A tryptophan on one of the target's helices offers a broad aromatic surface in a site otherwise made largely of strands and loops. The target is a FecR family protein from Flavobacterium, possibly just one domain of it, and the binder is a 65-residue minibinder.

Target sequence: MKVTPELLKKYASHQCSEQEKEIVDQWLNVTNQTEDEEEIPASDFLEEKMWGTIKETIVDEPERNPNIFQKTTPWAIAASIALLIGLGIFKKSFSSANNPEKILVCQTLVREMKNITLSDGTVVHLNANSTLKIPEKFATNNRKVSLEGEAYFEVAKDSLRPFTIQTKKSETTVLGTKFNLSAYTKEPTTLTLDEGKVSFKDKKNKTKPLIVLPNEQVILDDKSLVKTTVNTKYYKGWMNNTLYFNNESFLEIANKIERIYDVTIYIKKHQLKNQFYKGEFENPEIGTLLDDLSFVLKFRYEIKGNDIIIY

Starting binder: MKKSKTLRVPLEIKVDGQWKDYEIIIKYESEEDAKETVKKLYEKGIISKELFELLIDIILLIFKR

Folding the sequences together gives this model.
């Protein structure tokens, strides 16, 4: 028997059978954990586990010639170790001799979108009010970029060079995936995965990146992570100039409107904050958008220069 | 030194004839902190009213034990 919202409601109202009560009791014991604050540098340990999991999903061929590895002599093992040590020294010396990597900055204005092809073949669709910082040339063992705003990534497959997207609040690591990442300052950080496998890390969380599978979405806010399944079309419709509201609160709708139209919204009607809206608009003008929202959600508004007062 | 705790709520619910995995992870220092975090998720439309009320009940159950 699975623990469902209905079962938990029965438990809270003392209506469970003995068997149901035991199932919920066991579930409650697992749900509450103490976070250990004295952790080793989690990046090294979690990164290795994360890569093992991701590689198994992305790289599945080939399984051929299994008898390559025979018993080795001790000198062959020693030579392998010396080679690995030598490569480490060589990388250190080579990196010290190199000039700093040139950083390319790609920015978009309000209502502007750009398509960017990176040196590894990765395609980035950059939404409005966004900034992507990329090295002119990726390193030999990784591909690191930073994003502020929203982009759809079609990351070229390369299991030897992980692709990492840094935002203010999160770190996303992939080997070859298609996903939307939205990281605007006033909004929760949202990753929505179409294809592949993603390791998503809250920068404040020291120990456990979250694994994201196709048709899953992660929403990172302040002190919380929420992972669930979604219809991914709602989170990439912006590439077709479609504005989606998928059962969002009016507070989040207002934040989205502020970003898209470069305005400031003041909500004077407190009841409105608890209202939700689902709908779509194709390339709307702000006046049309506000008129339609005002009709459905029953509010009035004034536009004063760059300010919108909702009452 | 304050220790923070993590509340991990794995739920399986049936939506449109399909089972949907739902995982909510909340970092908190007190019962009130946990409840405020869940309230913010609801106010932002990230979770439904029903899930909000359920999470509040779960928090109360955990702190009662």
């Amino acid at each position: 028997m699975k623990v469902t919202p209905e079962l938990l409601k029965k438990y809270a109202s003392h209506q469970c059978s003995e068997q149901e009560k035991e199932i919920v009791d066991q579930w409650l014991n697992v749900t509450n954990q103490t976070e250990d604050e004295e952790e080793i540098p989690a990046s090294d340990f979690l990164e290795e586990k994360m890569w093992g999991t991701i590689k198994e999903t992305i790289v599945d061929e080939p399984e051929r010639n299994p008898n390559i590895f025979q018993k080795t002599t001790p000198w062959a093992i020693a030579a392998s170790i010396a080679l690995l040590i030598g490569l480490g020294i060589f990388k250190k010396s080579f990196s010290s001799a190199n000039n700093p990597e040139k950083i390319l900055v790609c920015q978009t204005l309000v209502r502007e979108m750009k398509n960017i092809t990176l040196s590894d073949g990765t395609v980035v669709h950059l939404n409005a009010n966004s900034t992507l910082k990329i090295p002119e040339k990726f390193a030999t063992n990784n591909r690191k970029v930073s994003l502020e705003g929203e982009a759809y990534f079609e990351v070229a497959k390369d299991s030897l060079r992980p692709f990492t997207i840094q935002t203010k609040k999160s770190e996303t690591t992939v080997l070859g995936t298609k996903f939307n990442l939205s990281a605007y300052t006033k909004e929760p950080t949202t990753l929505t995965l179409d294809e592949g496998k993603v390791s998503f890390k809250d920068k404040k969380n020291k120990t456990k990146p979250l694994i994201v599978l196709p048709n899953e979405q992660v929403i990172l806010d302040d002190k919380s992570l929420v992972k669930t399944t979604v219809n991914t079309k709602y989170y990439k419709g912006w590439m077709n100039n479609t504005l989606y509201f998928n059962n969002e609160s009016f507070l989040e709708i207002a934040n989205k409107i502020e970003r898209i139209y470069d305005v400031t919204i003041y909500i004077k009607k407190h009841q409105l904050k608890n209202q939700f809206y689902k709908g779509e608009f194709e390339n709307p003008e702000i006046g049309t958008l506000l008129d339609d929202l005002s009709f459905v959600l029953k509010f009035r508004y004034e536009i004063k220069g760059n300010d919108i007062i909702i009452y | 030194m304050k220790k923070s705790k993590t509340l991990r709520v794995p739920l399986e619910i049936k939506v449109d004839g399909q089972w949907k995995d739902y995982e909510i992870i909340i970092k908190y220092e007190s019962e009130e902190d946990a409840k405020e975090t869940v309230k913010k998720l609801y106010e932002k439309g990230i979770i439904s009213k029903e899930l909000f009320e359920l999470l509040i009940d779960i928090i109360l159950l955990i702190f009662k034990r």

The binder's first strand runs past that tryptophan, target W27, and pairs with the backbone of target T31 and Q33. Its second strand pairs with target K223, L225 and K227, and two helices add side-chain contacts. All structures and outcomes here are computed, and none has been checked at the bench. Each variant makes one swap in the running best, initially the starting binder.

## Variant 1: position 44

Problem: Binder K44, in the first helix, forms a salt bridge with target D221 and rests against E252. What does K to R at position 44 do?

Solution: Predicted binding is essentially unchanged, and the swap is dropped. Arginine keeps the salt bridge and touches target P188 instead of E252. Either positive side chain seems to serve.

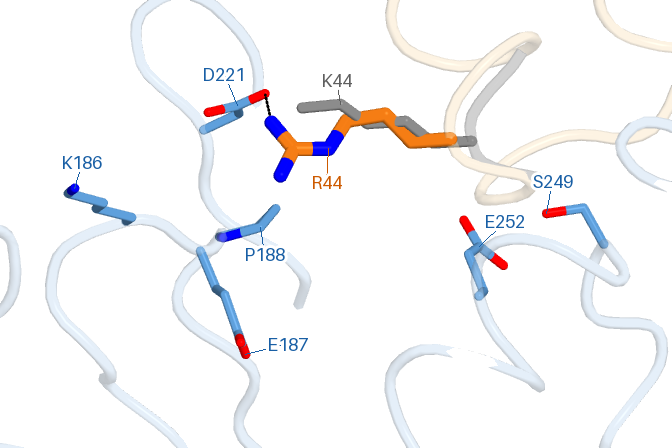
K to R at position 44 near target P188, D221 and E252, with the old side chain gray, the new one orange and target residues blue. In every panel, a dashed line is a polar contact in that particular model; a bond that most other predictions lack is treated as absent in the text.

## Variant 2: position 5

Problem: Binder K5, in the first strand, lies against target T34. How does K to R at position 5 fare?

Solution: The modelled interface holds level, so lysine stays. Arginine makes the same contact, probably because both have long, flexible stems.

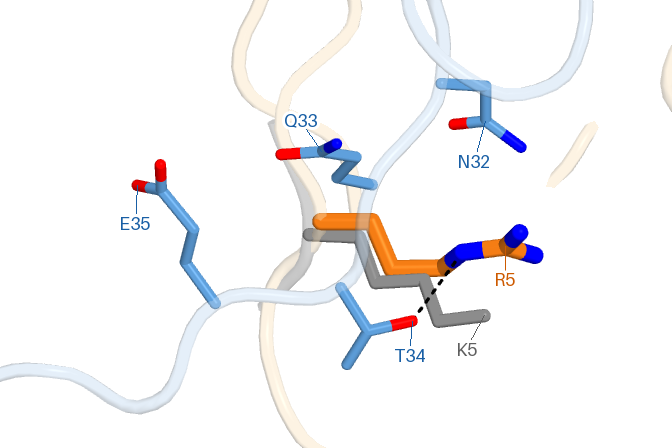
K to R at position 5, with target N32 through E35.

## Variant 3: position 11

Problem: Binder L11, in the first strand, only grazes target V3 and W27. What follows from L to K at position 11?

Solution: The predicted effect is strongly negative, and the swap is discarded. No reliable bound arrangement emerges. Such light contacts hardly explain this, but a charge may be unwelcome among nonpolar neighbours, or leucine may support the binder's own fold.

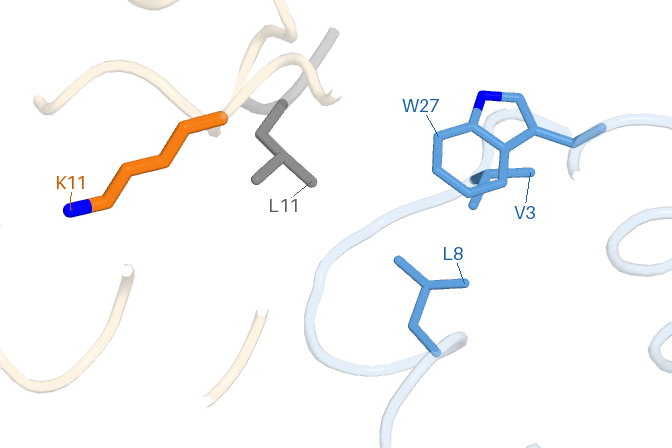
L to K at position 11, with target V3, L8 and W27.

## Variant 4: position 22

Problem: Binder Y22, in the second strand, covers target V226 and T228. What happens with Y to L at position 22?

Solution: The modelled interface deteriorates, so tyrosine remains. Leucine reaches T228 but loses V226, suggesting that the broad ring is needed to span both.

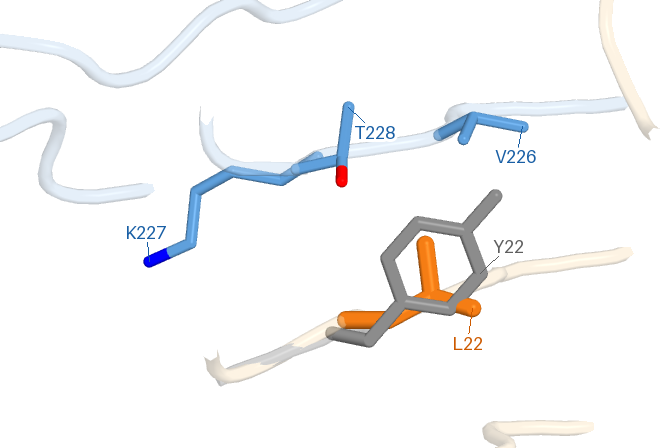
Y to L at position 22, with target V226, K227 and T228.

## Variant 5: position 22

Problem: Binder Y22 still sits over target V226 and T228. What about Y to R at position 22?

Solution: This variant is expected to be a much weaker binder and is set aside. Its placement on the target is uncertain. Arginine has length, but its charged tip is probably a poor substitute for a ring over valine.

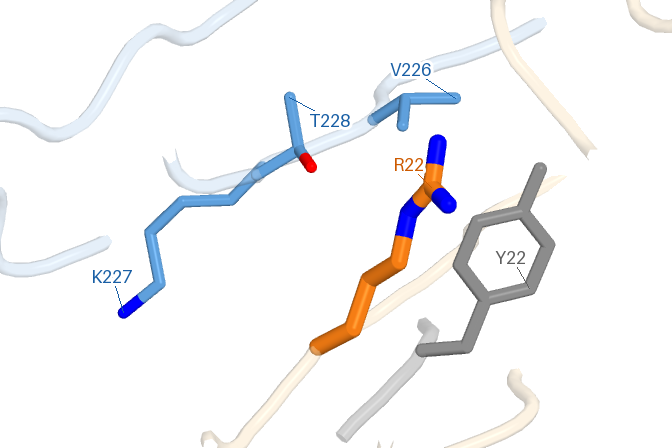
Y to R at position 22, with target V226, K227 and T228.

## Variant 6: position 54

Problem: Binder L54, in the second helix, leans on target P5. What comes of L to T at position 54?

Solution: The modelled interface improves, and this variant becomes the running best. Threonine still touches P5. Elsewhere, binder V9 meets target T31 and binder K44 gains a backbone hydrogen bond with target S249, while binder S4 loses one with target E35. The smaller residue may let the binder settle differently, though the local contact gives no clear explanation.

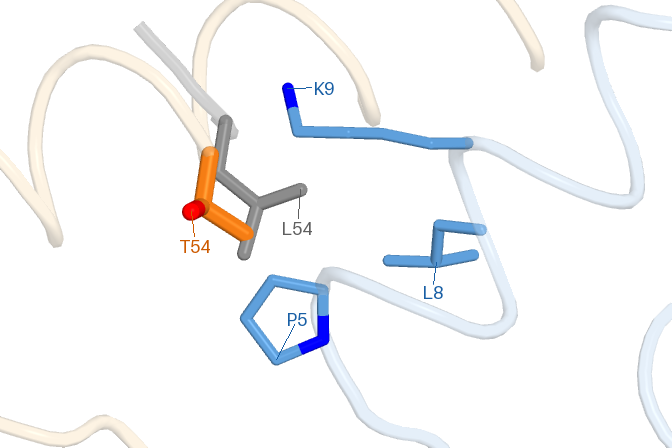
L to T at position 54, with target P5, L8 and K9.

## Variant 7: position 23

Problem: Binder E23, in the second strand, touches target L210 and K227, forming both a backbone hydrogen bond and a salt bridge with the latter. What does E to L at position 23 bring?

Solution: Predicted binding is improved, and the swap joins T54 in the running best. Leucine keeps the backbone bond and lies against K227, giving up the salt bridge and the L210 contact. Binder K20 gains a hydrogen bond to the backbone of target T229. Nonpolar contact with the lysine's hydrocarbon stem may be worth more than an exposed charge pair.

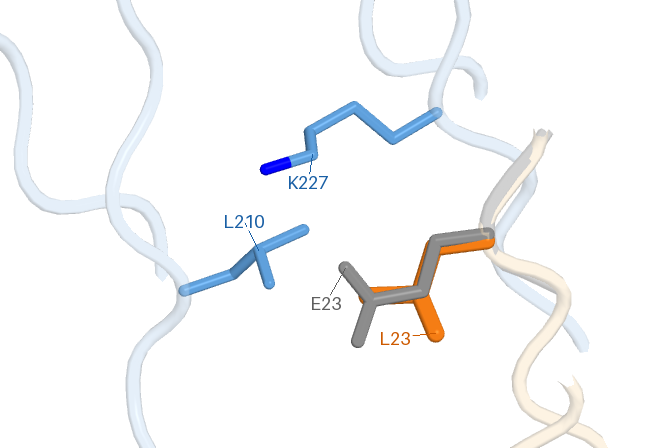
E to L at position 23, with target L210 and K227.

## Variant 8: position 9

Problem: Binder V9, in the first strand, sits against target W27. How does V to L at position 9 compare?

Solution: The predicted effect is neutral, and valine is retained. Leucine touches both W27 and target T31, but valine apparently covers the ring well enough already.

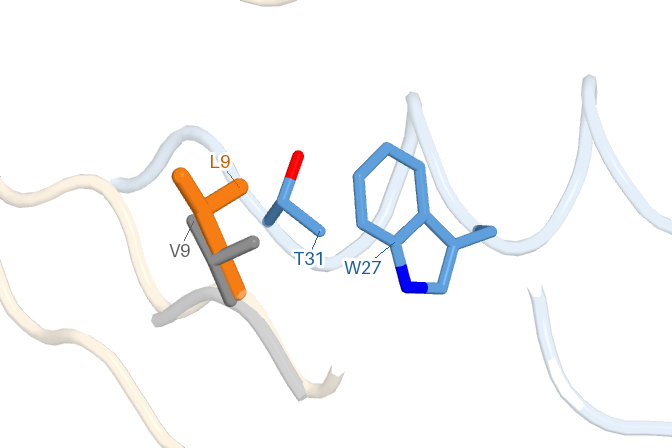
V to L at position 9, with target W27 and T31.

## Variant 9: position 12

Problem: Binder E12, in the first strand, now only brushes target K2 through P5. What results from E to Y at position 12?

Solution: The variant is expected to be a stronger binder and takes over as the running best. Tyrosine lies against target K2 and T4 and forms a backbone hydrogen bond with V3. Binder L11 also settles onto target V3, and binder D21 onto target K2. The ring, which suits strands, probably helps hold this target loop alongside the binder.

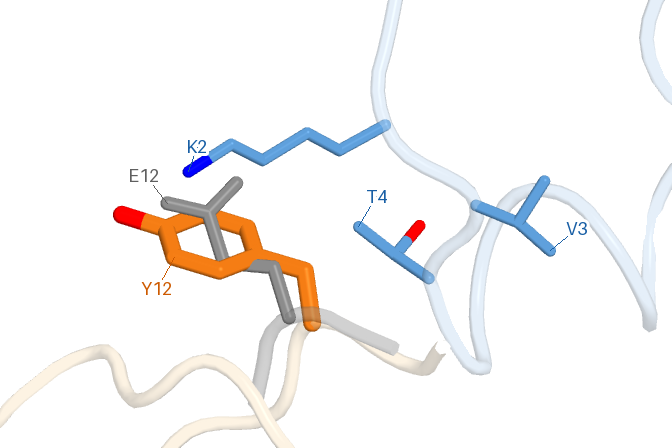
E to Y at position 12, with target K2, V3 and T4.

## Variant 10: position 23

Problem: Binder L23 rests on target K227 and hydrogen-bonds to its backbone. What is the effect of L to S at position 23?

Solution: Predicted binding is sharply reduced, so leucine stays. The complex cannot be modelled with confidence. Serine is probably too short to cover the lysine's stem, which both glutamate and leucine reach.

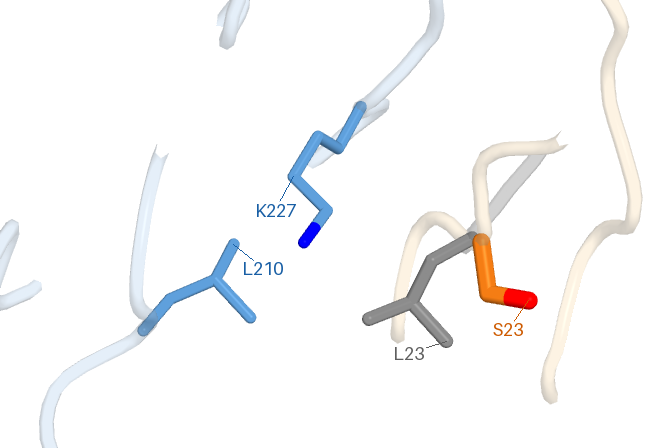
L to S at position 23, overlaid on the earlier design's pose, with target L210 and K227.

## Variant 11: position 33

Problem: Binder D33, in the first helix, forms a salt bridge with target K223. What does D to E at position 33 do?

Solution: The modelled interface is about as good as before, and aspartate is kept. Glutamate preserves the bridge and adds some packing against K223, so either acid seems long enough.

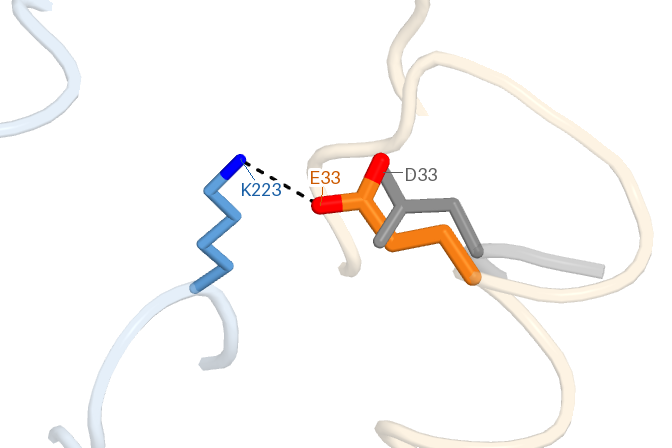
D to E at position 33, with target K223.

## Variant 12: position 27

Problem: Binder K27, in the second strand, forms a salt bridge with target D36, touches and hydrogen-bonds to N205, and pairs with the backbone of K223. How does K to Q at position 27 fare?

Solution: Predicted binding barely moves, and the running best stands. Glutamine loses the salt bridge and the N205 hydrogen bond, but touches N205 and K223 and keeps the backbone pairing. The charge appears dispensable.

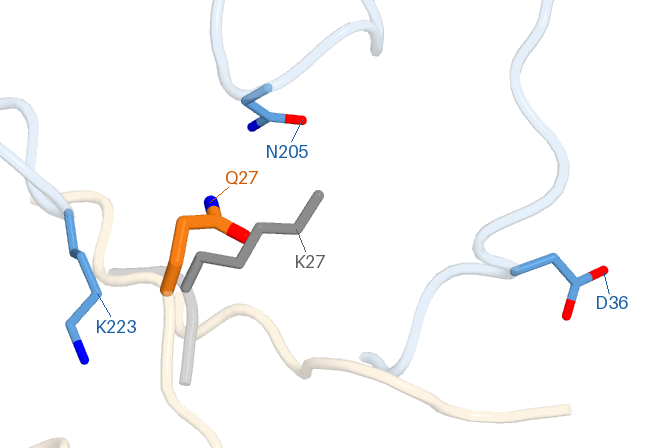
K to Q at position 27, with target D36, N205 and K223.

## Variant 13: position 2

Problem: Binder K2, in the opening loop, has no lasting contact with the target. What follows from K to M at position 2?

Solution: The predicted effect is negligible, so the swap is not adopted. Methionine only skims target E37, and this position probably lies too far out to matter.

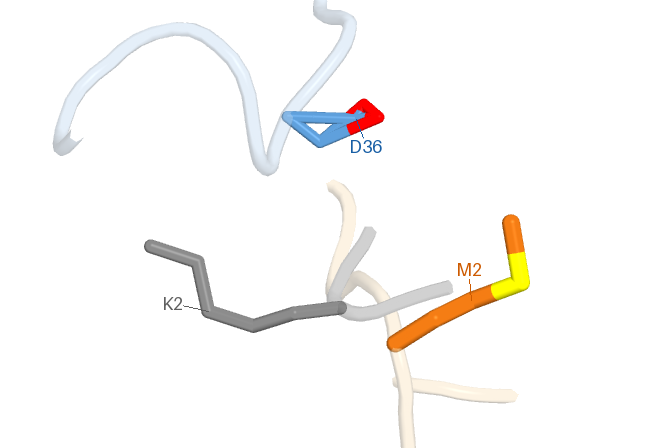
K to M at position 2, with target D36.

## Variant 14: position 23

Problem: Binder L23 still lies along target K227, backbone paired to backbone. What happens with L to A at position 23?

Solution: The modelled interface deteriorates badly, and leucine is retained. No dependable pose is found. Alanine is nonpolar yet fares like serine, which suggests that this position needs side-chain size.

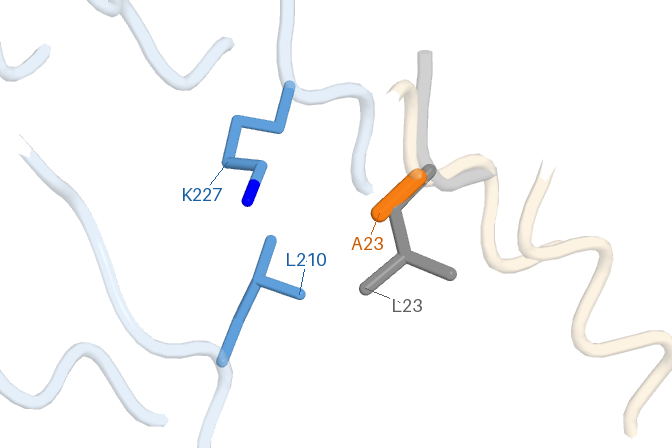
L to A at position 23, with target L210 and K227.

## What the target wants

The best design overall carries three swaps: L to T at position 54, E to L at position 23 and E to Y at position 12. It has a confidently modelled interface and is expected to be a much stronger binder than the starting design.

Final binder: MKKSKTLRVPLYIKVDGQWKDYLIIIKYESEEDAKETVKKLYEKGIISKELFETLIDIILLIFKR

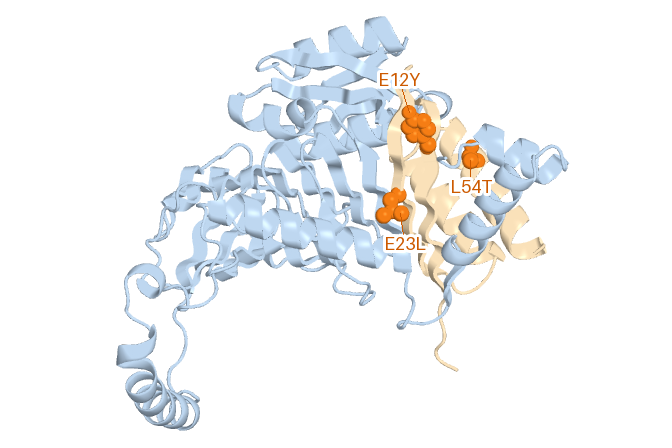
The final complex, with the target pale blue, the binder pale orange and the side chains that differ from the start as orange spheres.

The predictions favor two binder strands that pair with the target's backbone and carry substantial, uncharged side chains at key positions. On the first, they favor valine or leucine at 9 against target W27, leucine at 11 by target V3, and tyrosine at 12 against target K2 and T4. On the second, they favor tyrosine at 22 across target V226 and T228, and leucine at 23 along target K227.

In the helices, threonine is preferred to leucine at binder position 54, beside target P5. Either acid at 33 pairs with target K223, and lysine or arginine at 44 pairs with target D221. Binder positions 2, 5 and 27 tolerate the swaps tried. The changes to avoid, according to the predictions, are lysine at 11, leucine or especially arginine at 22, and small side chains at 23.